An antibody Fv against CheZ, step by step

Our target is the chemotaxis protein CheZ from Methylocella, or possibly one domain of it. The site is a largely helical surface with loops at its edges, and it mixes acidic side chains with exposed hydrophobic ones. Every structure and outcome here is computed, and nothing comes from an assay.

The target sequence: MTAHSKPDAGSLHAPMADVLDRVAYELSQLSGSLSHVETLVGPLILKAARRDAQLVRQIQDLDHIRQKMQALADFLAALALGAPDQCRVDAIAAARLINLADLAARLTFSDADKAARQGEWGDCELF

The starting Fv: VH: EVQLVESGGGLVQPGGSLRLSCAASGFTISTREMHWVRQAPGKGLEWVAAIDTYDGSTYYADSVKGRFTISADTSKNTAYLQMNSLRAEDTAVYYCSRFRVAAGFVVWGQGTLVTVSS VL: DIQMTQSPSSLSASVGDRVTITCRASQDVNNFLAWYQQKPGKAPKLLIYSASNLLSGVPSRFSGSRSGTDFTLTISSLQPEDFATYYCQQSFNYPYTFGQGTKVEIK

Co-folded model of the target and the binder:
């Protein structure tokens, strides 16, 4: 439940620190998903690698991608911790570049949209 | 600069109710997760409740589910913990904390003591 | 629920000693593991986030590491101000959980 009953002029702008924190979280989750995939396919690749060195190289490339993804996550998390709260960005405008609706929703800070759905429409979502 | 100040603790009888407040300054709570963590005297830390300002979801430890309600008033930049049907085992120092999903509990208040005793 | 098992419960050490505290998660928590320091009468303080990242302003004698579901906090040369209780905490899934704590005392 939100306390907002109306959108305000600043609702299109979110603290940069919070945006960076959420992106860091998403990248760390992706890194973990890649690690899970590596665990799942590792035994299969080892069996195949007796006959195909290219498969070993491909799994090594995947681990490098995971490491870079985690490094970027760590970098963004550190920036978020140091960013002043008064530094705000238009997260909604940036999210329009994202064709994955669930990801775009997770990265935006549109409390006005949440408050509007709960207050302006007069409805509670039924679950 | 960034501060959290808890208030509203005190002595209360079992079965009673109490409302804790967590006033934030130096940042806005309307876009961040706020949590309550408690520590019984001489014991470790126990997570109690969270409110996710993104989707309005609330989460509770099993020990408090159905008895405690976390909420926020963004116009006052304040989070709340409504505690009902209090039990002796709820006796603790209650901290509010700002949570960063990529890091952890990055800002803590000083805590407020809740004592549940006959 | 994810259980965090911290070891040891307490230890005694001298200034200058290398101190190691371990924390085991009952299931995978990715890198969503933090370490906190708490001194008597004070709120906890974040030291390490994402398993191994040192928060700005925390002395470099503190370090964290991960091997699977096993996490380690190391203090390379214990200082007088390091006598405190240390907690690990996972934030992979609700409910978020803490280890039971490790009290580091002067020998």
């Amino acid at each position: 439940m939100t306390a907002h009953s109306k959108p305000d002029a600043g609702s299109l702008h979110a603290p940069m620190a919070d945006v960076l924190d959420r992106v860091a979280y998403e990248l760390s989750q992706l890194s973990g998903s890649l690690s899970h995939v590596e665990t799942l396919v590792g035994p299969l690749i080892l069996k195949a690698a007796r006959r195909d060195a290219q498969l070993v190289r491909q799994i090594q490339d995947l681990d490098h991608i995971r490491q870079k993804m985690q490094a970027l996550a760590d970098f963004l998390a550190a920036l978020a911790l140091g960013a002043p709260d008064q530094c705000r960005v238009d997260a909604i405008a940036a999210a329009r570049l994202i064709n994955l609706a669930d990801l775009a929703a997770r990265l935006t800070f549109s409390d006005a949209d949440k408050a509007a759905r709960q207050g302006e429409w007069g409805d509670c979502e039924l679950f | 600069e960034v501060q959290l100040v808890e208030s509203g603790g005190g002595l209360v009888q079992p079965g009673g109710s109490l409302r804790l407040s967590c006033a934030a300054s130096g940042f806005t709570i309307s876009t961040r997760e706020m949590h309550w963590v408690r520590q019984a005297p001489g014991k470790g830390l126990e997570w109690v409740a969270a409110i996710d300002t993104y989707d309005g979801s609330t989460y509770y430890a099993d020990s408090v589910k159905g008895r405690f309600t976390i909420s926020a008033d963004t116009s006052k930049n304040t989070a709340y913990l409504q505690m009902n049907s209090l039990r002796a085992e709820d006796t603790a120092v209650y901290y509010c904390s700002r949570f960063r999903v990529a890091a952890g509990f990055v800002v803590w208040g000083q805590g407020t003591l809740v004592t549940v005793s006959s | 629920d994810i259980q965090m098992t911290q070891s040891p419960s307490s230890l005694s050490a001298s200034v200058g000693d290398r101190v190691t505290i371990t924390c085991r998660a009952s299931q995978d928590v990715n890198n969503f593991l933090a370490w906190y320091q708490q001194k008597p009468g004070k709120a906890p303080k974040l030291l390490i986030y994402s398993a191994s990242n040192l928060l700005s302003g925390v002395p470099s004698r503190f370090s964290g590491s991960r091997s699977g579901t096993d996490f380690t906090l190391t203090i390379s040369s214990l200082q007088p101000e390091d006598f405190a209780t240390y907690y690990c905490q996972q934030s992979f899934n609700y409910p978020y959980t803490f280890g039971q704590g490790t009290k580091v005392e002067i020998k």

Numbering runs sequentially along each chain. Binder residues are labelled heavy or light, and unlabelled residues belong to the target. At the outset, heavy CDR3 lies across D18, D21, Y25 and L81, while the light chain meets S28, Q29, Q70 and D74. A script picks the substitutions, and each step is compared with the best design so far, which we call the template.

We begin with heavy D52N, in CDR2, where the aspartate has no lasting contact with the target. Introduce it and what you get is an improvement in predicted binding, so this becomes the template. The asparagine rests against D111 and hydrogen bonds to it and to the F109 backbone. Nearby, heavy D55 gains a bond to the D111 backbone, although heavy E33 now sits close to that acidic residue. An amide probably suits this spot because it can donate hydrogen bonds where a carboxylate would be repelled.

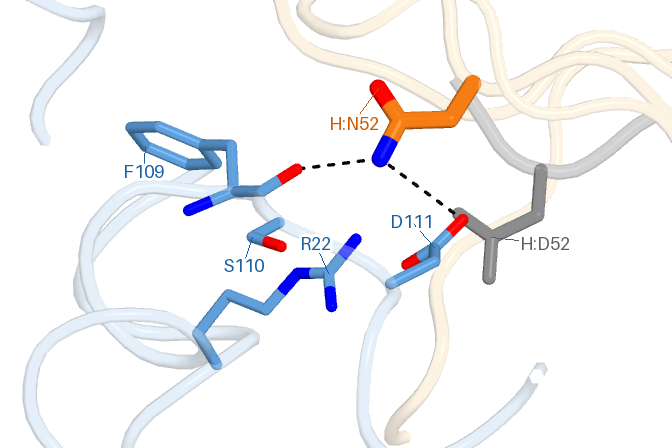
Heavy D52N beside F109, S110 and D111, with the old side chain gray, the new one orange and target residues blue. Here and below, any dashes link polar atoms that lie close in one sampled model; the discussion ignores those that don't recur across predictions.

Next is heavy R32A, in CDR1, where the arginine forms a salt bridge with D18. The computed verdict is an equivalent binder, and the template stays. Alanine makes no stable contact, and the pose shifts: heavy Y54 finds R22, heavy N52 and D55 lose their bonds to D111, and heavy E33 moves away from it. Gains and losses may simply cancel.

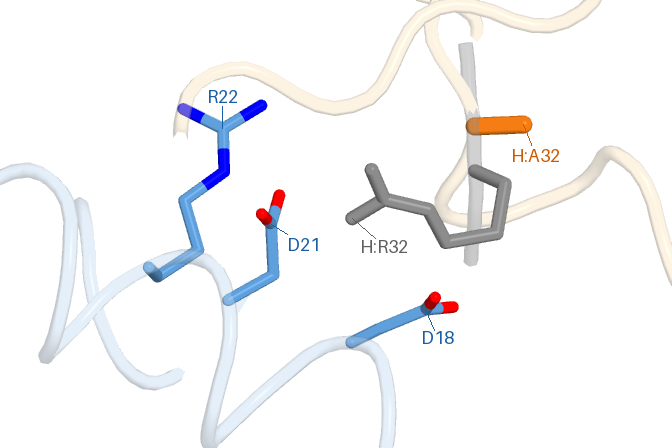
Heavy R32A with D18, D21 and R22.

Now take heavy E33T, replacing the glutamate that lies near the like charge of D111. Once it is made, the binder is expected to grip more tightly, and we carry it forward. Threonine only grazes R22 and D111, and heavy D55 also ends up clear of the D111 charge. With so little new contact, the likely benefit is relief of repulsion.

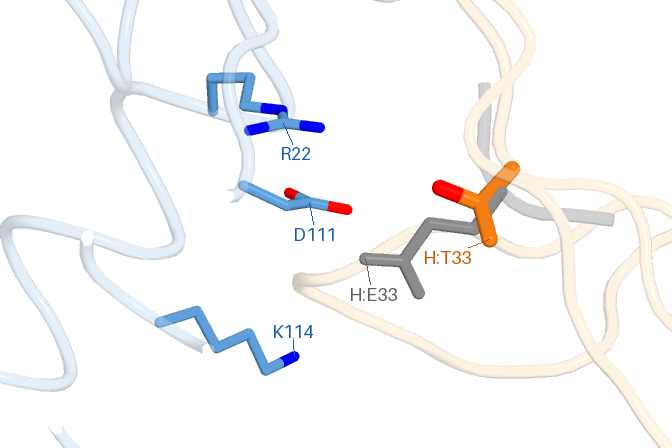
Heavy E33T with R22, D111 and K114.

In light CDR3, Y96F removes the hydroxyl from a tyrosine that hydrogen bonds to K114. This seems to leave predicted affinity where it was, so we keep the template. Phenylalanine has no consistent contact, and light Y94 lets go of Q118. Heavy Y59 gains a bond to D111, while heavy D55 drifts back toward that charge. The bond to K114 appears dispensable.

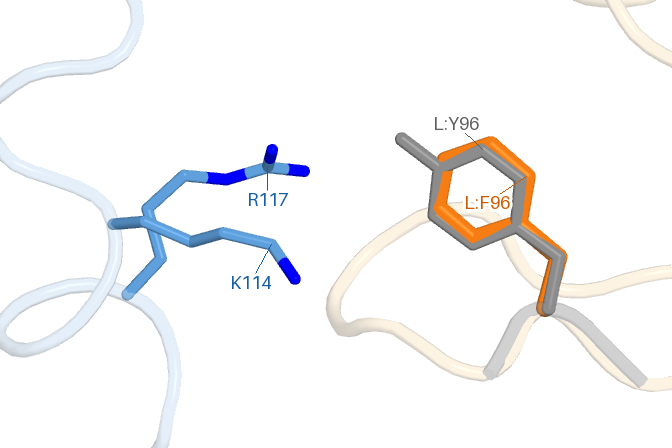
Light Y96F with K114 and R117.

Heavy V101P takes us into CDR3, where valine lies against D21, R22 and Y25 and bonds to D21 through its backbone. Introduce proline and you get no shift in modelled binding, and no new template. Lacking a backbone NH, proline loses the D21 bond and keeps only Y25. Heavy D55 bonds to S110 and heavy R98 pairs with D18, which may compensate.

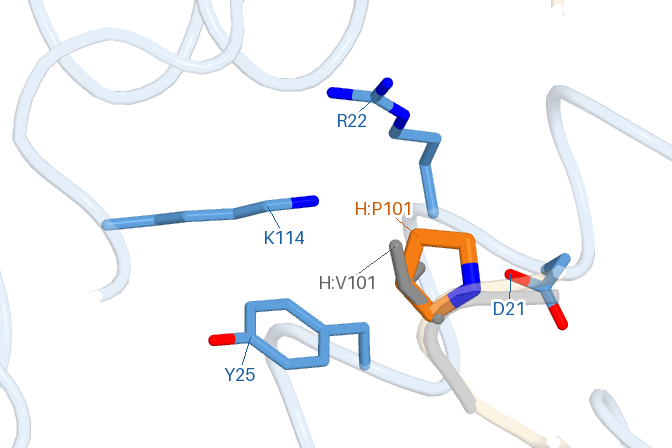
Heavy V101P with D21, R22 and Y25.

The next step combines heavy R32A/Y54G with light Y96F. In this template, heavy R32 forms salt bridges with D18 and D85, heavy Y54 leans on L12 and F109, and light Y96 bonds to K114. The predicted verdict is an improved binder, and the whole set enters the template. The alanine just brushes D18, the glycine just brushes F109, and the phenylalanine holds no contact. Heavy R98 takes up a salt bridge with D18 and heavy Y59 bonds to D111, though heavy D55 again nears that charge. The neighbours may be settling more favorably, but we cannot credit any single substitution.

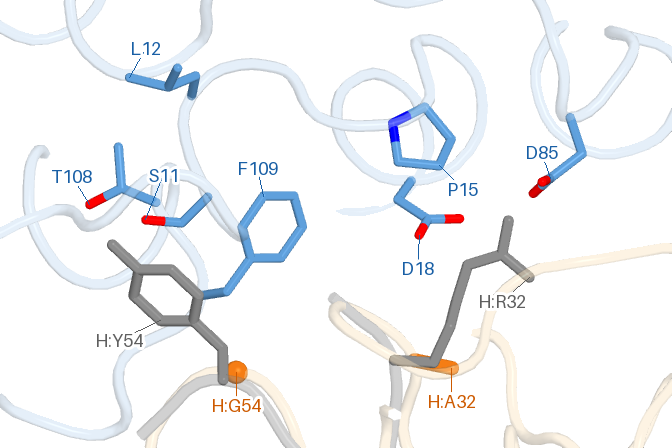
Heavy R32A/Y54G with L12, D18, D85 and F109.

Heavy G54Y puts the tyrosine back where glycine skims F109. With that done, the binder is predicted to hold about as tightly as the template, which keeps its glycine. The ring again meets L12 and F109, and the pose shifts. Since either residue serves, glycine alone is unlikely to explain the previous gain.

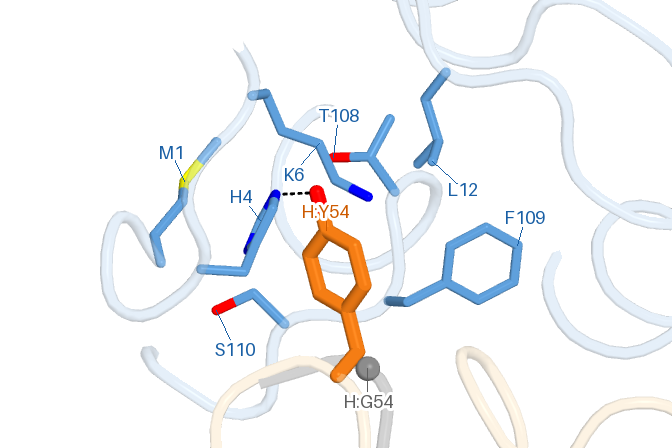
Heavy G54Y with L12, T108 and F109.

Over in light CDR1, N31I replaces an asparagine that hydrogen bonds to Q70. Computed affinity appears unchanged, and the asparagine stays. Isoleucine settles against S28 instead, apparently an even trade of a polar contact for a nonpolar one.

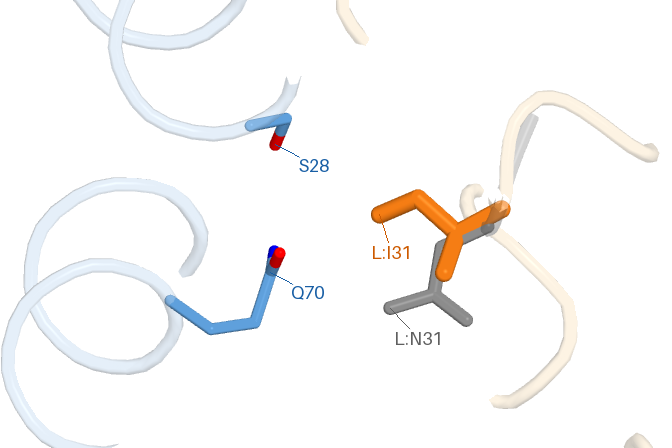
Light N31I with S28 and Q70.

Light L55M, in CDR2, changes a leucine that only just reaches L81. Introduce it and predicted binding does not move, so neither does the template. Methionine makes fuller contact with L81, but heavy A103, heavy V106 and light Y49 already surround that residue, perhaps leaving little to gain.

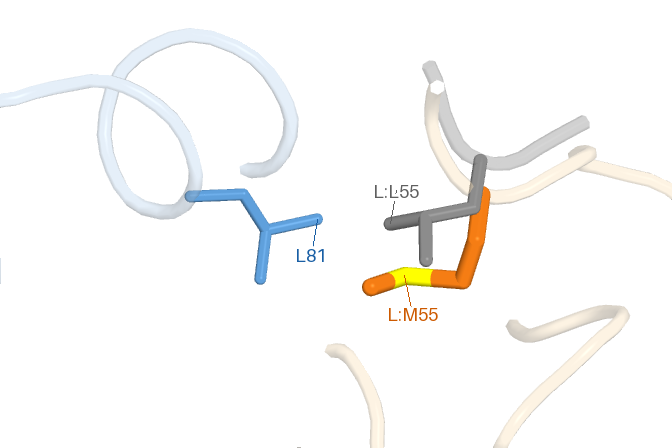
Light L55M with L81.

With light N30D we replace an asparagine bonded to the S28 backbone. The modelled verdict is an equivalent binder, and we pass it over. Aspartate has only glancing contact with Q29 and G32, and light N31 loses its bond to Q70. These peripheral hydrogen bonds seem to contribute little.

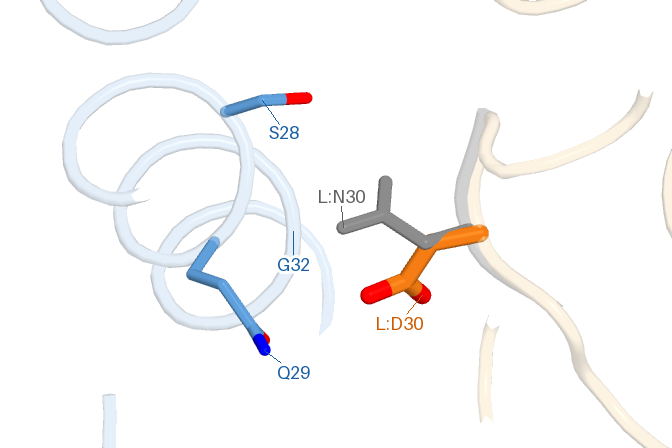
Light N30D with S28, Q29 and G32.

Heavy G26A adds a methyl group to a glycine at the fringe of the interface, in faint contact with D85. Once it is made, the expected grip matches that of the template, which stands. Alanine is just as marginal, probably too far out to matter.

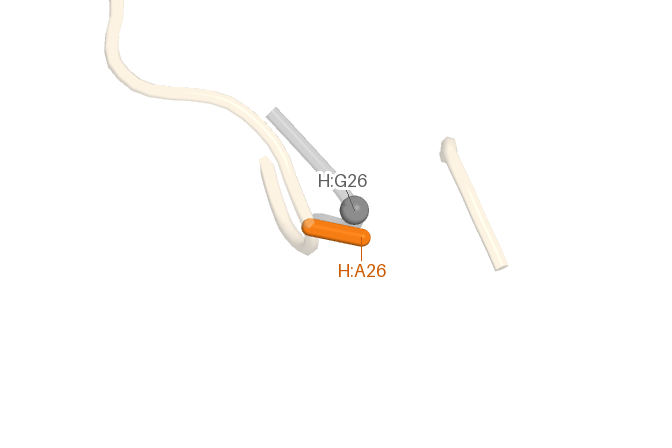
Heavy G26A, with no target residue close enough to be drawn.

Now consider heavy N52F with light F32T/Y94W. Heavy N52 bonds to D111 and the F109 backbone, light F32 lies against Y25, S28 and Q29, and light Y94 brushes Q118. Together the substitutions appear to leave predicted affinity lower, and we drop them. Heavy F52 merely grazes R22, light T32 grazes Q29, and light W94 finds no regular partner. Heavy V106 also leaves L81. Losing the amide's bonds and the aromatic contact at light 32 is a plausible cause, but we cannot apportion the cost.

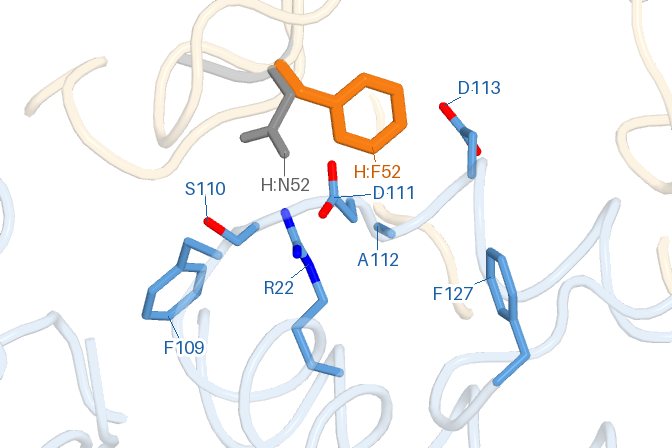
Heavy N52F with R22, F109 and D111.

Heavy Y59K replaces a tyrosine that bonds to D111 and rests on K114. Introduce the lysine and you get no change in computed binding, so the template holds. It forms no salt bridge with D111 and only skims A115. The contacts do not explain why losing the tyrosine costs so little.

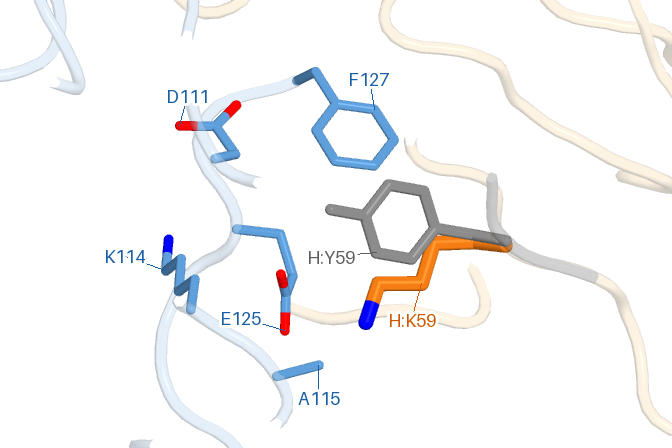
Heavy Y59K with D111, K114 and A115.

Heavy F99Y alters a CDR3 phenylalanine with no persistent target contact. The prediction is an equivalent binder, and we retain phenylalanine. Tyrosine makes no such contact either, so its hydroxyl presumably has nothing on the target to work with.

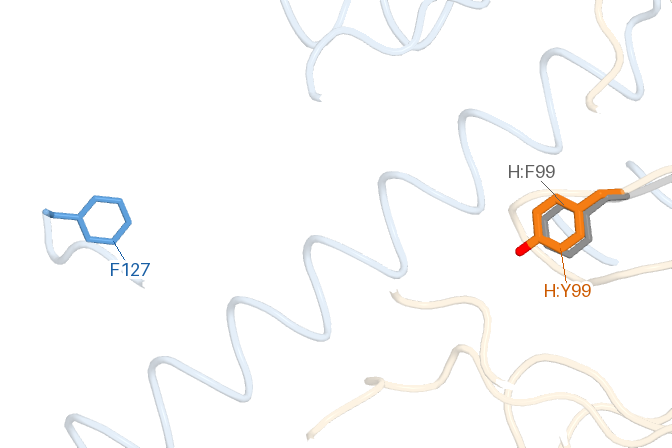
Heavy F99Y with F127.

Then we have heavy A102L with light N30Y/F96V. Heavy A102 nestles against D21, A24 and Y25 and bonds to D21 through its backbone, light N30 bonds to the S28 backbone, and light F96 has no steady partner. Once these are made, the binder is predicted to grip far more loosely, and the template stays. The leucine now meets A24, A73 and A77 and loses the D21 bond, while the tyrosine meets G32 and the valine L126. Heavy R100 gains a bond to the A17 backbone, but heavy V101 leaves R22. Leucine may be too bulky for this spot and displace the loop, though either light-chain substitution could share the blame.

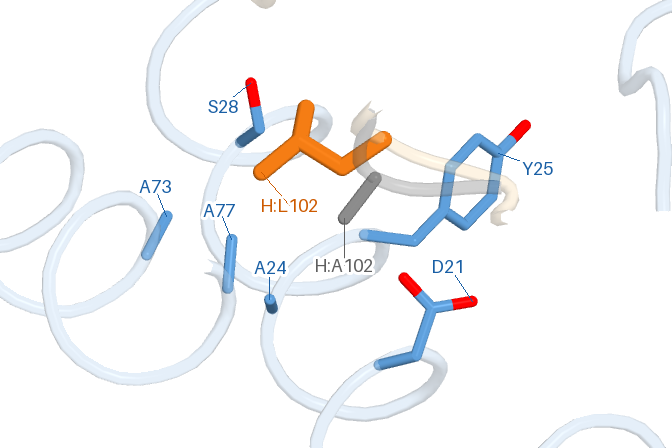
Heavy A102L with D21, A24, Y25, A73 and A77.

The best design, then, carries heavy R32A/E33T/D52N/Y54G and light Y96F. It is predicted to bind far better than the start, with a confidently modelled interface.

Its sequence: VH: EVQLVESGGGLVQPGGSLRLSCAASGFTISTATMHWVRQAPGKGLEWVAAINTGDGSTYYADSVKGRFTISADTSKNTAYLQMNSLRAEDTAVYYCSRFRVAAGFVVWGQGTLVTVSS VL: DIQMTQSPSSLSASVGDRVTITCRASQDVNNFLAWYQQKPGKAPKLLIYSASNLLSGVPSRFSGSRSGTDFTLTISSLQPEDFATYYCQQSFNYPFTFGQGTKVEIK

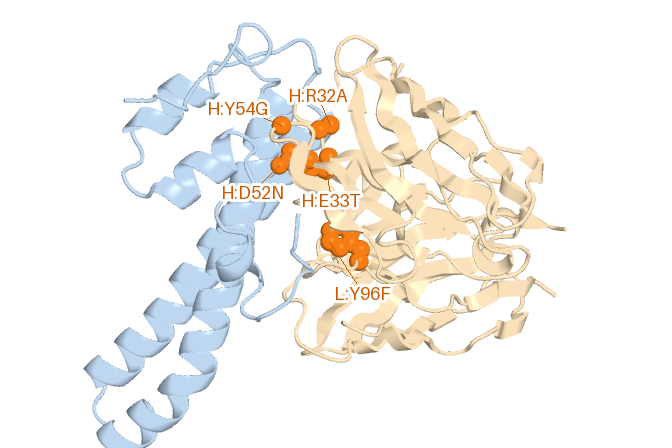
The final complex, with the target pale blue, the binder pale orange and side chains that differ from the start as orange spheres.

So what do the predictions favor? The clearest lesson lies around D111: a neutral hydrogen-bond donor at heavy 52, and a small uncharged residue at heavy 33. Acids are best avoided at both, although the one at heavy 55 persists in the best design.

In the centre, heavy R98 and R100 pair with D18, the backbone at heavy 101 and 102 bonds to D21, and light F32 lies against Y25. Heavy A103, heavy V106 and light Y49 cover L81. Most of these were never varied alone, so their importance is inferred from the structure, and heavy 101 even tolerates proline. It looks prudent to keep heavy 102 small, heavy 52 polar and light 32 aromatic, remembering that the evidence against alternatives comes from combined substitutions.

At the edges, the single substitutions tried at heavy 26, 54 and 59 and light 30, 31 and 55 leave predicted binding much the same. The models favor matching charge and hydrogen bonding near D111, with the central loop left snug, over adding contact at the rim.